# Fitting a nanobody to an AsnC/Lrp ligand-binding domain

Let's begin with a tryptophan, the only one in our target sequence. It sits in a loop just after a pair of glycines, beside a set of strands rich in hydrophobic side chains. The target is a bacterial protein containing the ligand-binding domain of the AsnC/Lrp transcription regulators, and our binder is a 124-residue nanobody.

Here is the target: MIAFVLCKLVAGLEQKAIQQIKSVRGVKDVYLTFGGWDAVLVAESDTIDKLSGLIVREVRGIHGVQTTETLVTTNL

And here is the starting nanobody: QVQLVESGGGLVQAGGSLRLSCAASGRTLSNFLVGWFRRAPGKEREFVATIIVNTGGTFYTDSVKGRFTISRDHAKNTVSLQMNSLRPEDTAVYYCAALDLSEEEPSSGEFDYWGQGTRVTVSA

Backbone model:
């Protein structure tokens, strides 16, 4: 399953945070944005539980990541 | 506040091409994440392609890489999906969806705006 994770990043730490986010298992890509959100991650996982535990917890633990919000692409 | 209308669907033979368009009214898409999704008969809606309109970053599901291209037109306030080398497995209703990236409020967990869909049928 594919999910998008919206991230707010600490000013001045964006590049370091992005490099660490890219190394998280399950993160397929990271894109910078402009506006209220600073980055959009593309994440792939077998299950919602793996997505939440692996990607959201690990991403939120990265220095420079303030806030995340997840968009699930399955509409069940 | 944003209305999305898809167009460009139709019937095409395998190996053919179609270009889908997603026209937005109400607001510009410049600060949006815009995506194409599809629902085949009897299946769940699945992700196809997305674009971050202001930076141009794109991402594709594996089954369409190299065949589909998502693009933007700022002047027309549209996002398009060029679909080449179509296969019967690409048969679906295709939906455009948009999420406002300029908002600092937590998201609802879903894209904010959805079109009504355009039907693509690929015959063998």
């Amino acid at each position: 399953m594919i999910a998008f994770v919206l991230c707010k990043l600490v000013a001045g730490l964006e590049q370091k945070a992005i490099q660490q986010i890219k190394s998280v298992r399950g993160v397929k890509d990271v894109y910078l944005t402009f506006g209220g959100w600073d980055a959009v991650l593309v994440a792939e996982s077998d299950t919602i539980d793996k997505l939440s535990g692996l990607i959201v917890r690990e991403v939120r633990g990265i220095h420079g990541v303030q806030t995340t919000e997840t968009l699930v692409t399955t509409n069940l | 506040q944003v209305q999305l209308v898809e167009s460009g669907g139709g019937l095409v033979q395998a190996g053919g091409s179609l270009r889908l368009s997603c026209a937005a009214s109400g607001r510009t898409l410049s600060n949006f994440l815009v995506g194409w999704f599809r629902r085949a008969p009897g299946k769940e809606r699945e992700f196809v392609a997305t674009i971050i309109v202001n930076t141009g970053g794109t991402f594709y599901t594996d089954s369409v890489k190299g065949r589909f291209t998502i693009s933007r037109d700022h002047a027309k306030n549209t996002v398009s999906l060029q679909m080449n080398s179509l296969r019967p497995e690409d048969t679906a209703v295709y939906y455009c969806a948009a999420l406002d990236l300029s908002e600092e409020e937590p998201s609802s967990g879903e894209f904010d705006y959805w079109g009504q869909g355009t039907r693509v049928t690929v015959s063998a």

Every structure and binding effect here comes from computation, and none from the bench. Residues are numbered sequentially along each chain, without an antibody scheme, and CDR1 to CDR3 are the nanobody's variable loops. Each round mutates the baseline, the best design so far, and only an improvement replaces it.

## Round 1: I52F+N54S

In CDR2, our Ile52 rests against the target's Tyr31, Thr33 and Val40, while our Asn54 touches target Phe34 and hydrogen-bonds to its backbone. With I52F+N54S, the modelled complex seems about as tightly bound, so the baseline stays.

The phenylalanine keeps the same neighbours, but the serine loses the hydrogen bond. The effects may cancel, or both may be small.

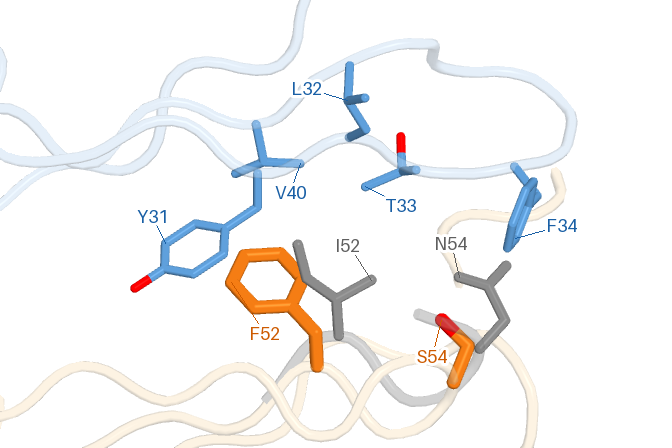
I52F+N54S beside target Tyr31, Thr33, Phe34 and Val40, with old side chains gray, new ones orange and target residues blue. Here and below, any dashes link polar atoms that lie close in one sampled model; only those that persist from model to model count as bonds in the text.

## Round 2: G57D+S102D

Our Gly57, in CDR2, only grazes target Tyr31, and our Ser102, in CDR3, shares a backbone hydrogen bond with target Gly36. Make both aspartates, and predicted binding improves. This becomes the baseline.

Our Asp57 now lies against Tyr31, while our Asp102 gives up the backbone bond. The added side chain at 57 is a plausible cause, though this pair cannot separate the contributions.

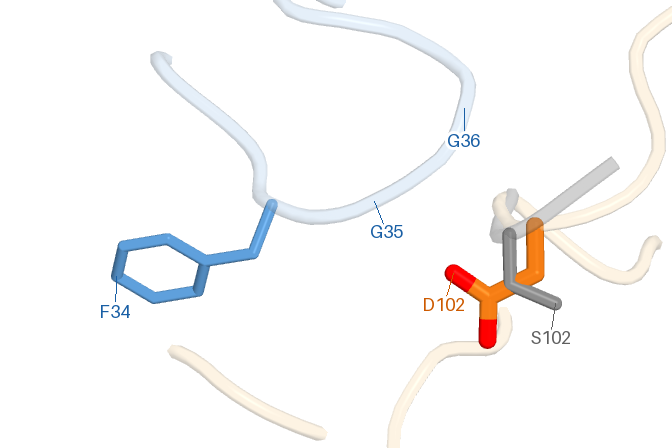
S102D beside target Phe34, Gly35 and Gly36.

## Round 3: L99W+G109N

In CDR3, our Leu99 touches target Leu71, and our Gly109 skims the target strand from Thr70 to Val72. For L99W+G109N, computed binding deteriorates relative to the baseline.

The tryptophan adds target Leu6, and the asparagine forms a backbone bond with target Val72. However, our Leu101 loses target Thr33 and our Pro106 loses Leu71, so perhaps the bulky ring displaces its neighbours.

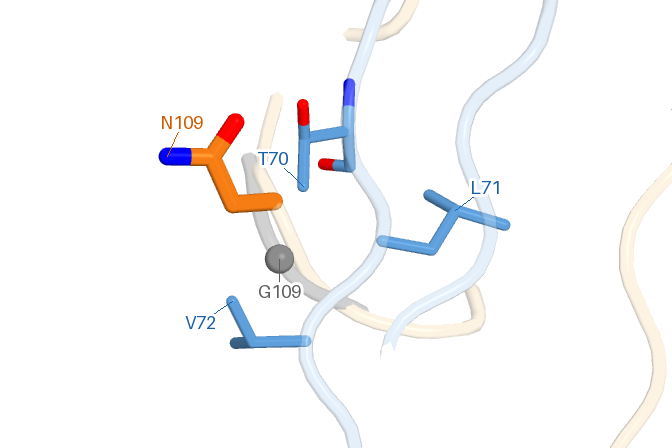
G109N alongside target Thr70, Leu71 and Val72.

## Round 4: L101Y

Our Leu101, in CDR3, leans on target Thr33 and bonds, backbone to backbone, with target Gly36 and Trp37. All told, the L101Y variant is predicted to bind more weakly.

Tyrosine keeps Thr33 and the Trp37 bond, but the Gly36 bond passes to our Asp102. The larger side chain probably changes how the loops meet.

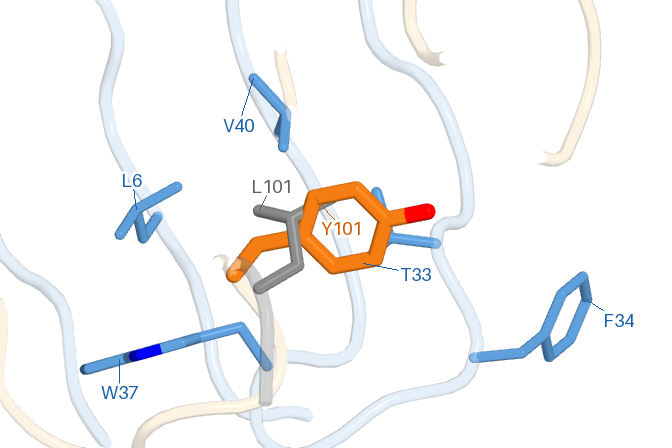
L101Y among target Leu6, Thr33, Phe34, Trp37 and Val40.

## Round 5: T50I+P106L

Our Thr50, in CDR2, meets target Phe4, and our Pro106, in CDR3, meets target Leu6, Glu69 and Leu71. By prediction, the T50I+P106L variant should bind more tightly than the baseline, and we carry both mutations forward.

Isoleucine stays on Phe4, while leucine touches Leu6 and Glu69. The backbone of our Glu104 also gains a hydrogen bond to target Lys8. Replacing a hydroxyl with hydrocarbon may suit the phenyl ring, but removing proline could also help CDR3 settle.

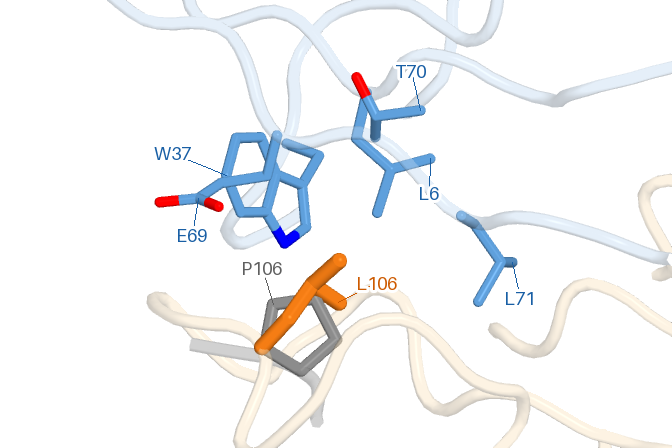
P106L near target Leu6, Trp37, Glu69 and Leu71.

## Round 6: E103T

Our Glu103, in CDR3, hydrogen-bonds to target Trp37 through its own backbone. With E103T, the modelled complex seems just as tightly bound, and we keep the glutamate.

Threonine makes the same bond, which suggests that the main chain does the work here.

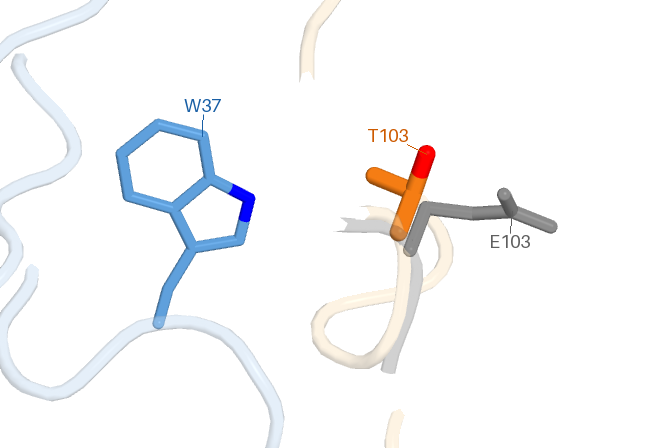
E103T next to target Trp37.

## Round 7: L101F+L106T

Our Leu101 contacts target Thr33, Gly36 and Trp37, and our Leu106 contacts target Leu6 and Glu69. Introduce L101F+L106T, and predicted binding falls below the baseline.

Phenylalanine reaches Thr33, Trp37 and Val40 on the target but loses its backbone bond to Trp37, while threonine touches target Leu71 instead of the old partners. Crowding at 101 or reduced hydrophobic cover at 106 could be responsible.

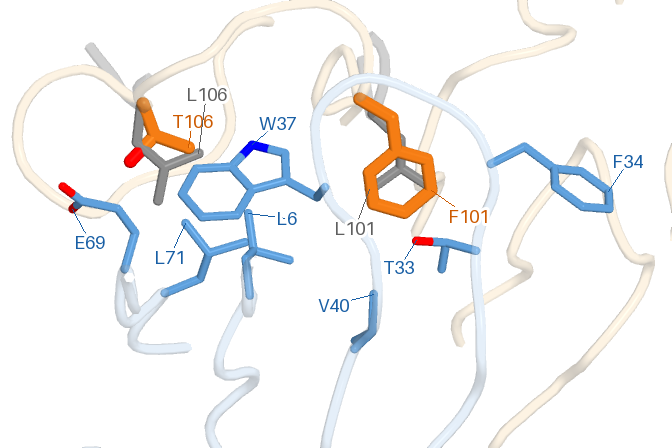
L101F+L106T with target Leu6, Thr33, Trp37, Val40, Glu69 and Leu71.

## Round 8: F59G

Our Phe59, in CDR2, spreads across the target's Lys28, Asp29, Tyr31 and Val42. For F59G, binding is computed to deteriorate relative to the baseline.

Glycine manages only a faint touch on Tyr31. Removing the ring probably uncovers this patch of strands, and may loosen our backbone too.

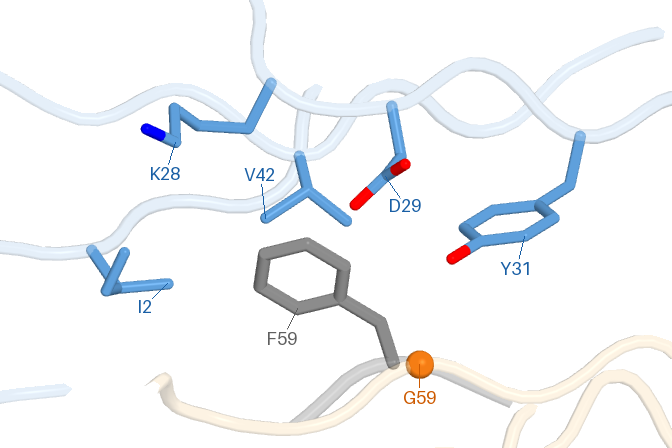
F59G facing target Ile2, Lys28, Asp29, Tyr31 and Val42.

## Round 9: I52F

Our Ile52 currently touches target Tyr31 and Thr33, and this time I52F comes alone. All told, the variant is predicted to bind more strongly, and it becomes the baseline.

The ring retains both neighbours and extends to target Val40, apparently filling hydrophobic space. In round 1, N54S may have masked this benefit, although the background also differed and isoleucine already reached Val40 there.

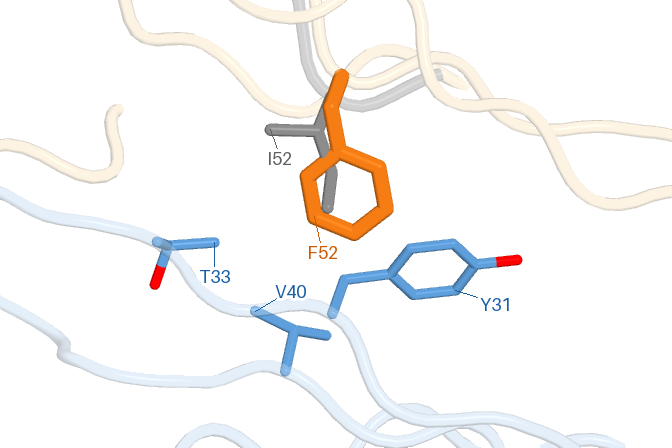
I52F against target Tyr31, Thr33 and Val40.

## Round 10: D102N

Our Asp102 only brushes the target loop from Phe34 to Gly36. The D102N variant is expected to bind as well as the baseline, which stays in place.

Asparagine sits just as lightly on the loop, so the negative charge seems dispensable.

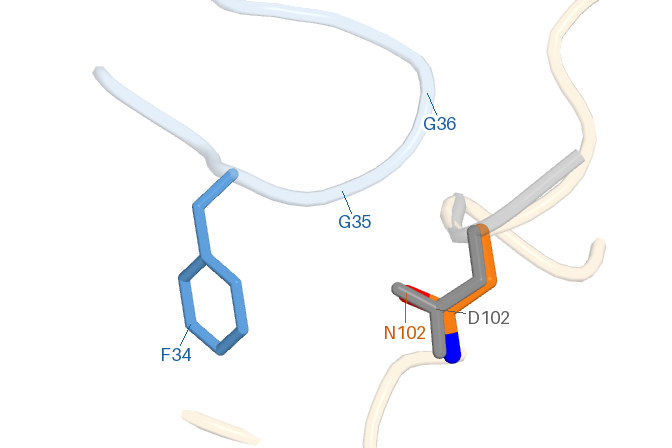
D102N by target Phe34, Gly35 and Gly36.

## Round 11: D102S+E110F

Now that lightly engaged Asp102 changes together with our Glu110, a CDR3 residue resting on target Leu76. With D102S+E110F, the modelled complex seems more loosely bound.

Serine recovers the backbone bond to target Gly36, but phenylalanine leaves Leu76 and finds no firm replacement. An unburied ring may be the cost, though the serine could share the blame.

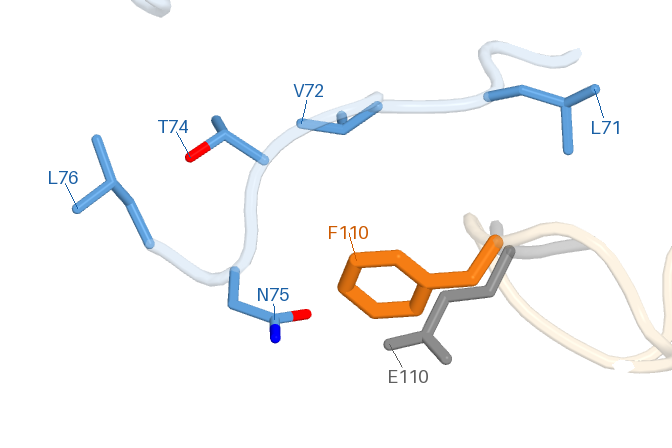
E110F near target Leu71, Val72, Thr74, Asn75 and Leu76.

## Round 12: L99M

In this baseline, our Leu99 touches target Leu6. Substitute methionine, and predicted binding holds steady, so leucine stays.

Methionine contacts target Leu71 instead. Exchanging one hydrophobic neighbour for another looks like an even trade.

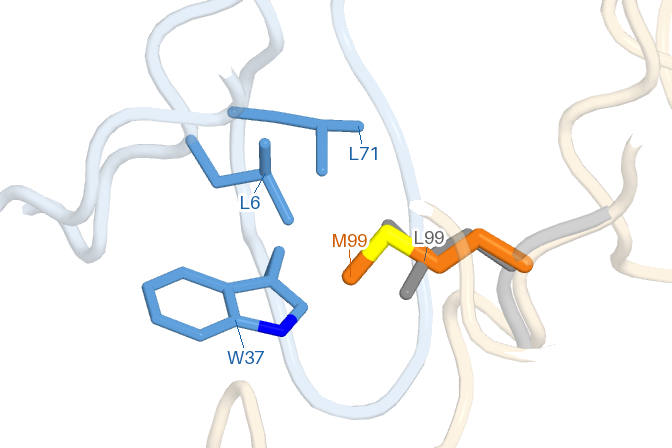
L99M with target Leu6, Trp37 and Leu71.

## Round 13: L106R+G109N

Our Leu106 now lies against target Glu69 and Leu71, while our Gly109 hardly meets that strand. For L106R+G109N, computed binding is essentially unchanged, and the baseline stands.

Arginine contacts target Trp37 and Glu69, and asparagine again bonds to the backbone of target Val72. Meanwhile, our Glu104 loses its bond to target Lys8. Gains and losses may balance, especially since polar groups must shed water to pair up.

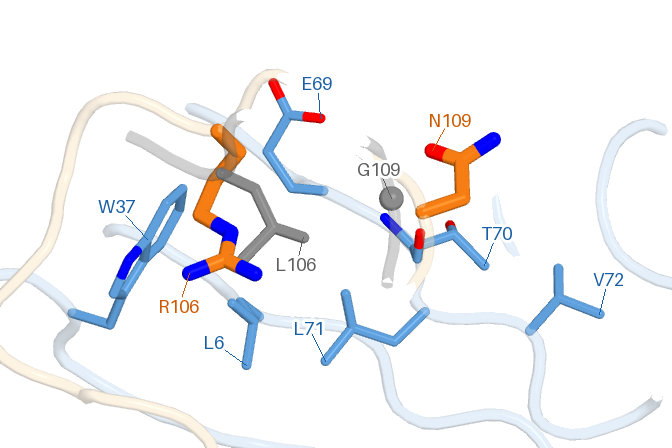
L106R+G109N beside target Trp37, Glu69, Leu71 and Val72.

## Round 14: F52I+D102S

Both mutations restore starting residues. Our Phe52 covers target Tyr31, Thr33 and Val40, and our Asp102 skirts the target's glycine pair. All told, the F52I+D102S variant is predicted to bind more weakly.

Isoleucine falls short of Val40, and serine makes little contact. That fits the advantage of the ring in round 9, although a cost from serine remains possible.

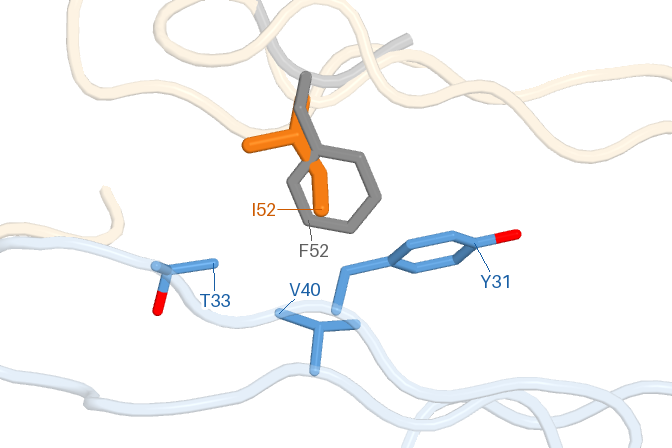
F52I beside target Tyr31, Thr33 and Val40.

## Round 15: L101Y

We meet L101Y again in a newer background, where our Leu101 touches target Thr33 and shares a backbone bond with target Gly36. By prediction, this variant should bind far less tightly than the baseline.

Tyrosine bonds to the backbone of target Trp37, and the Gly36 bond again moves to our Asp102. As in round 4, our Asn31 in CDR1 loses its bond to target Phe34. Our Phe52, which also touches Thr33, may now leave even less room for a ring.

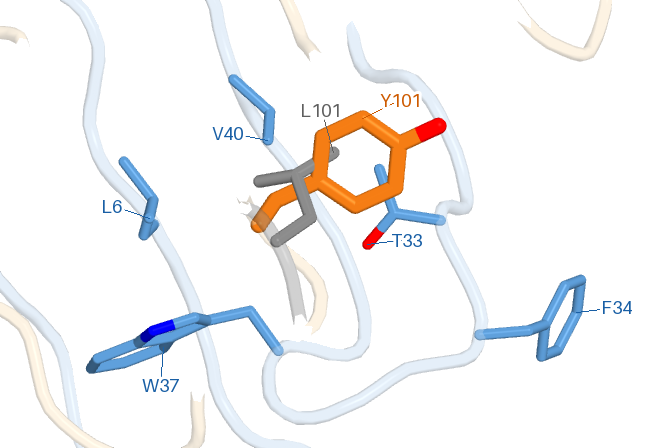
L101Y amid target Thr33, Phe34, Trp37 and Val40.

## Round 16: E104S

Our Glu104, in CDR3, uses its backbone to hydrogen-bond with target Lys8. With E104S, the modelled complex seems just as tightly bound, and the baseline is retained.

Serine preserves the bond. Despite the nearby lysine, glutamate's charge appears to add little.

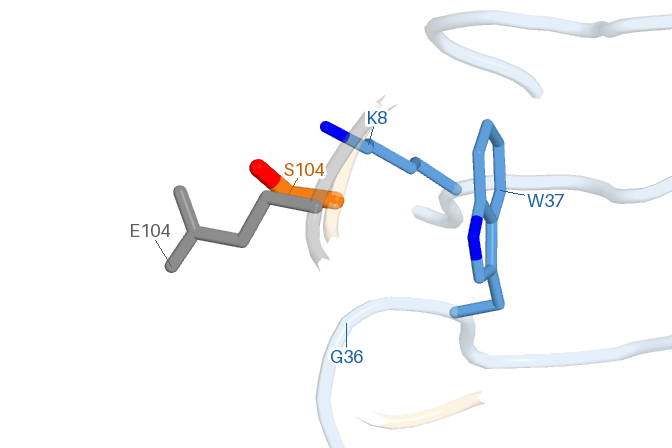
E104S near target Lys8, Gly36 and Trp37.

## Round 17: F59L+E104D

Our Phe59 now rests on target Lys28 and Val42, and our Glu104 has that backbone bond to target Lys8. Apply F59L+E104D, and predicted binding deteriorates sharply versus the baseline.

Aspartate keeps the bond, but leucine loses Lys28, and the backbone of our Thr58 lets go of target Tyr31. Given rounds 8 and 16, the missing ring is the likelier cause, though it isn't isolated here.

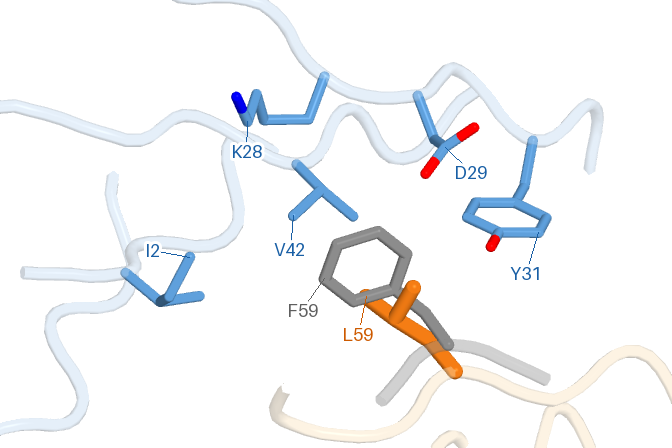
F59L facing target Lys28, Tyr31 and Val42.

## Round 18: G109L+F111S

Our Gly109 hovers by target Thr70 to Val72, while our Phe111, also in CDR3, nestles against target Phe4 and Leu71. For G109L+F111S, computed binding drops far below the baseline.

Neither new residue holds a lasting contact, and the nanobody shifts on the target. Serine probably removes a hydrophobic anchor, and leucine may also fit poorly where glycine sat.

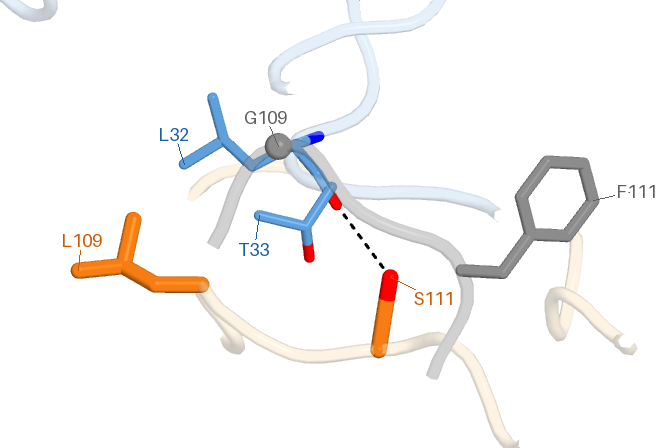
G109L+F111S, with the old binder laid onto the new pose and target Leu32 and Thr33 drawn.

## Round 19: D57I

Our Asp57 lies against target Tyr31. All told, the D57I variant is predicted to bind far more weakly.

Isoleucine still touches Tyr31, but our Thr58 loses its backbone bond to that residue, as in round 17. Aspartate tolerates turn geometries that beta-branched isoleucine resists, so the mutation may distort this stretch of CDR2.

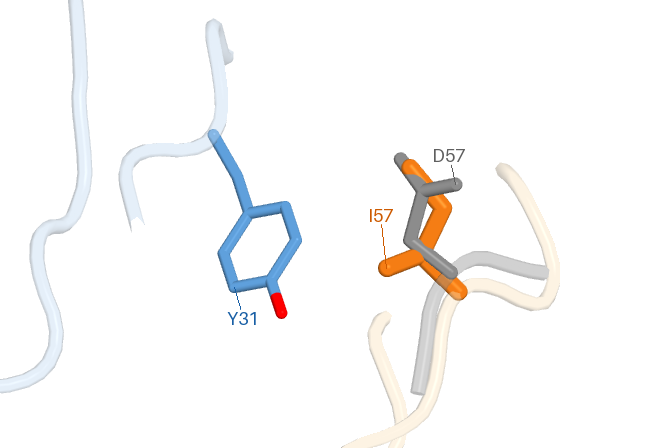
D57I next to target Tyr31.

## What this target wants

The best design overall comes from round 9. It carries T50I+I52F+G57D+S102D+P106L and is predicted to bind far better than the start, with a confidently modelled interface.

Here is its sequence: QVQLVESGGGLVQAGGSLRLSCAASGRTLSNFLVGWFRRAPGKEREFVAIIFVNTGDTFYTDSVKGRFTISRDHAKNTVSLQMNSLRPEDTAVYYCAALDLDEEELSSGEFDYWGQGTRVTVSA

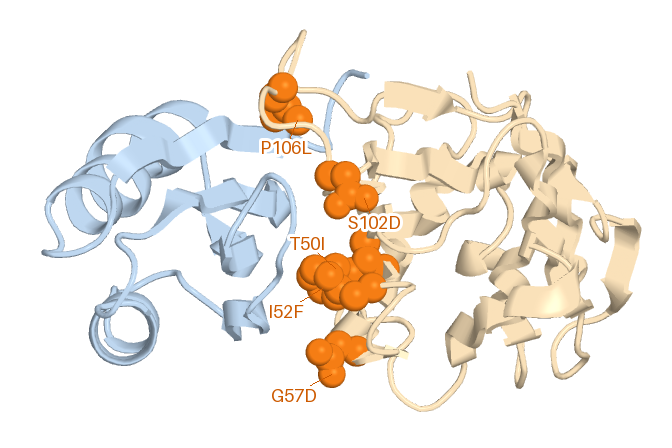
The whole final complex, with the target pale blue, the binder pale orange and side chains that differ from the start as orange spheres.

The predictions favor hydrophobic cover over the target's strands. That means our Phe52 on target Tyr31, Thr33 and Val40, our Phe59 on target Lys28 and Val42, and probably our Phe111 on target Phe4 and Leu71. Our Ile50 and Leu106 are favored as a pair, though arginine at 106 is tolerated alongside G109N. The nanobody's framework, never mutated here, adds contacts with the target's Ile2, Phe4 and tail.

Elsewhere, they favor preserving backbone hydrogen bonds. Keep aspartate at binder position 57, beside the bond from our Thr58, and leucine at 101, against the loop bearing target Trp37. Binder positions 103 and 104 bond through their main chains and accept small polar residues, while 99 accepts methionine and 102 accepts asparagine.

They argue against an aromatic ring at binder position 101, isoleucine at 57 and smaller residues at 59, and also against the pairs G109L+F111S, L99W+G109N and D102S+E110F. In these models, extra bulk seems to pay where it fills space over the strands, and to cost where it crowds the tryptophan's loop.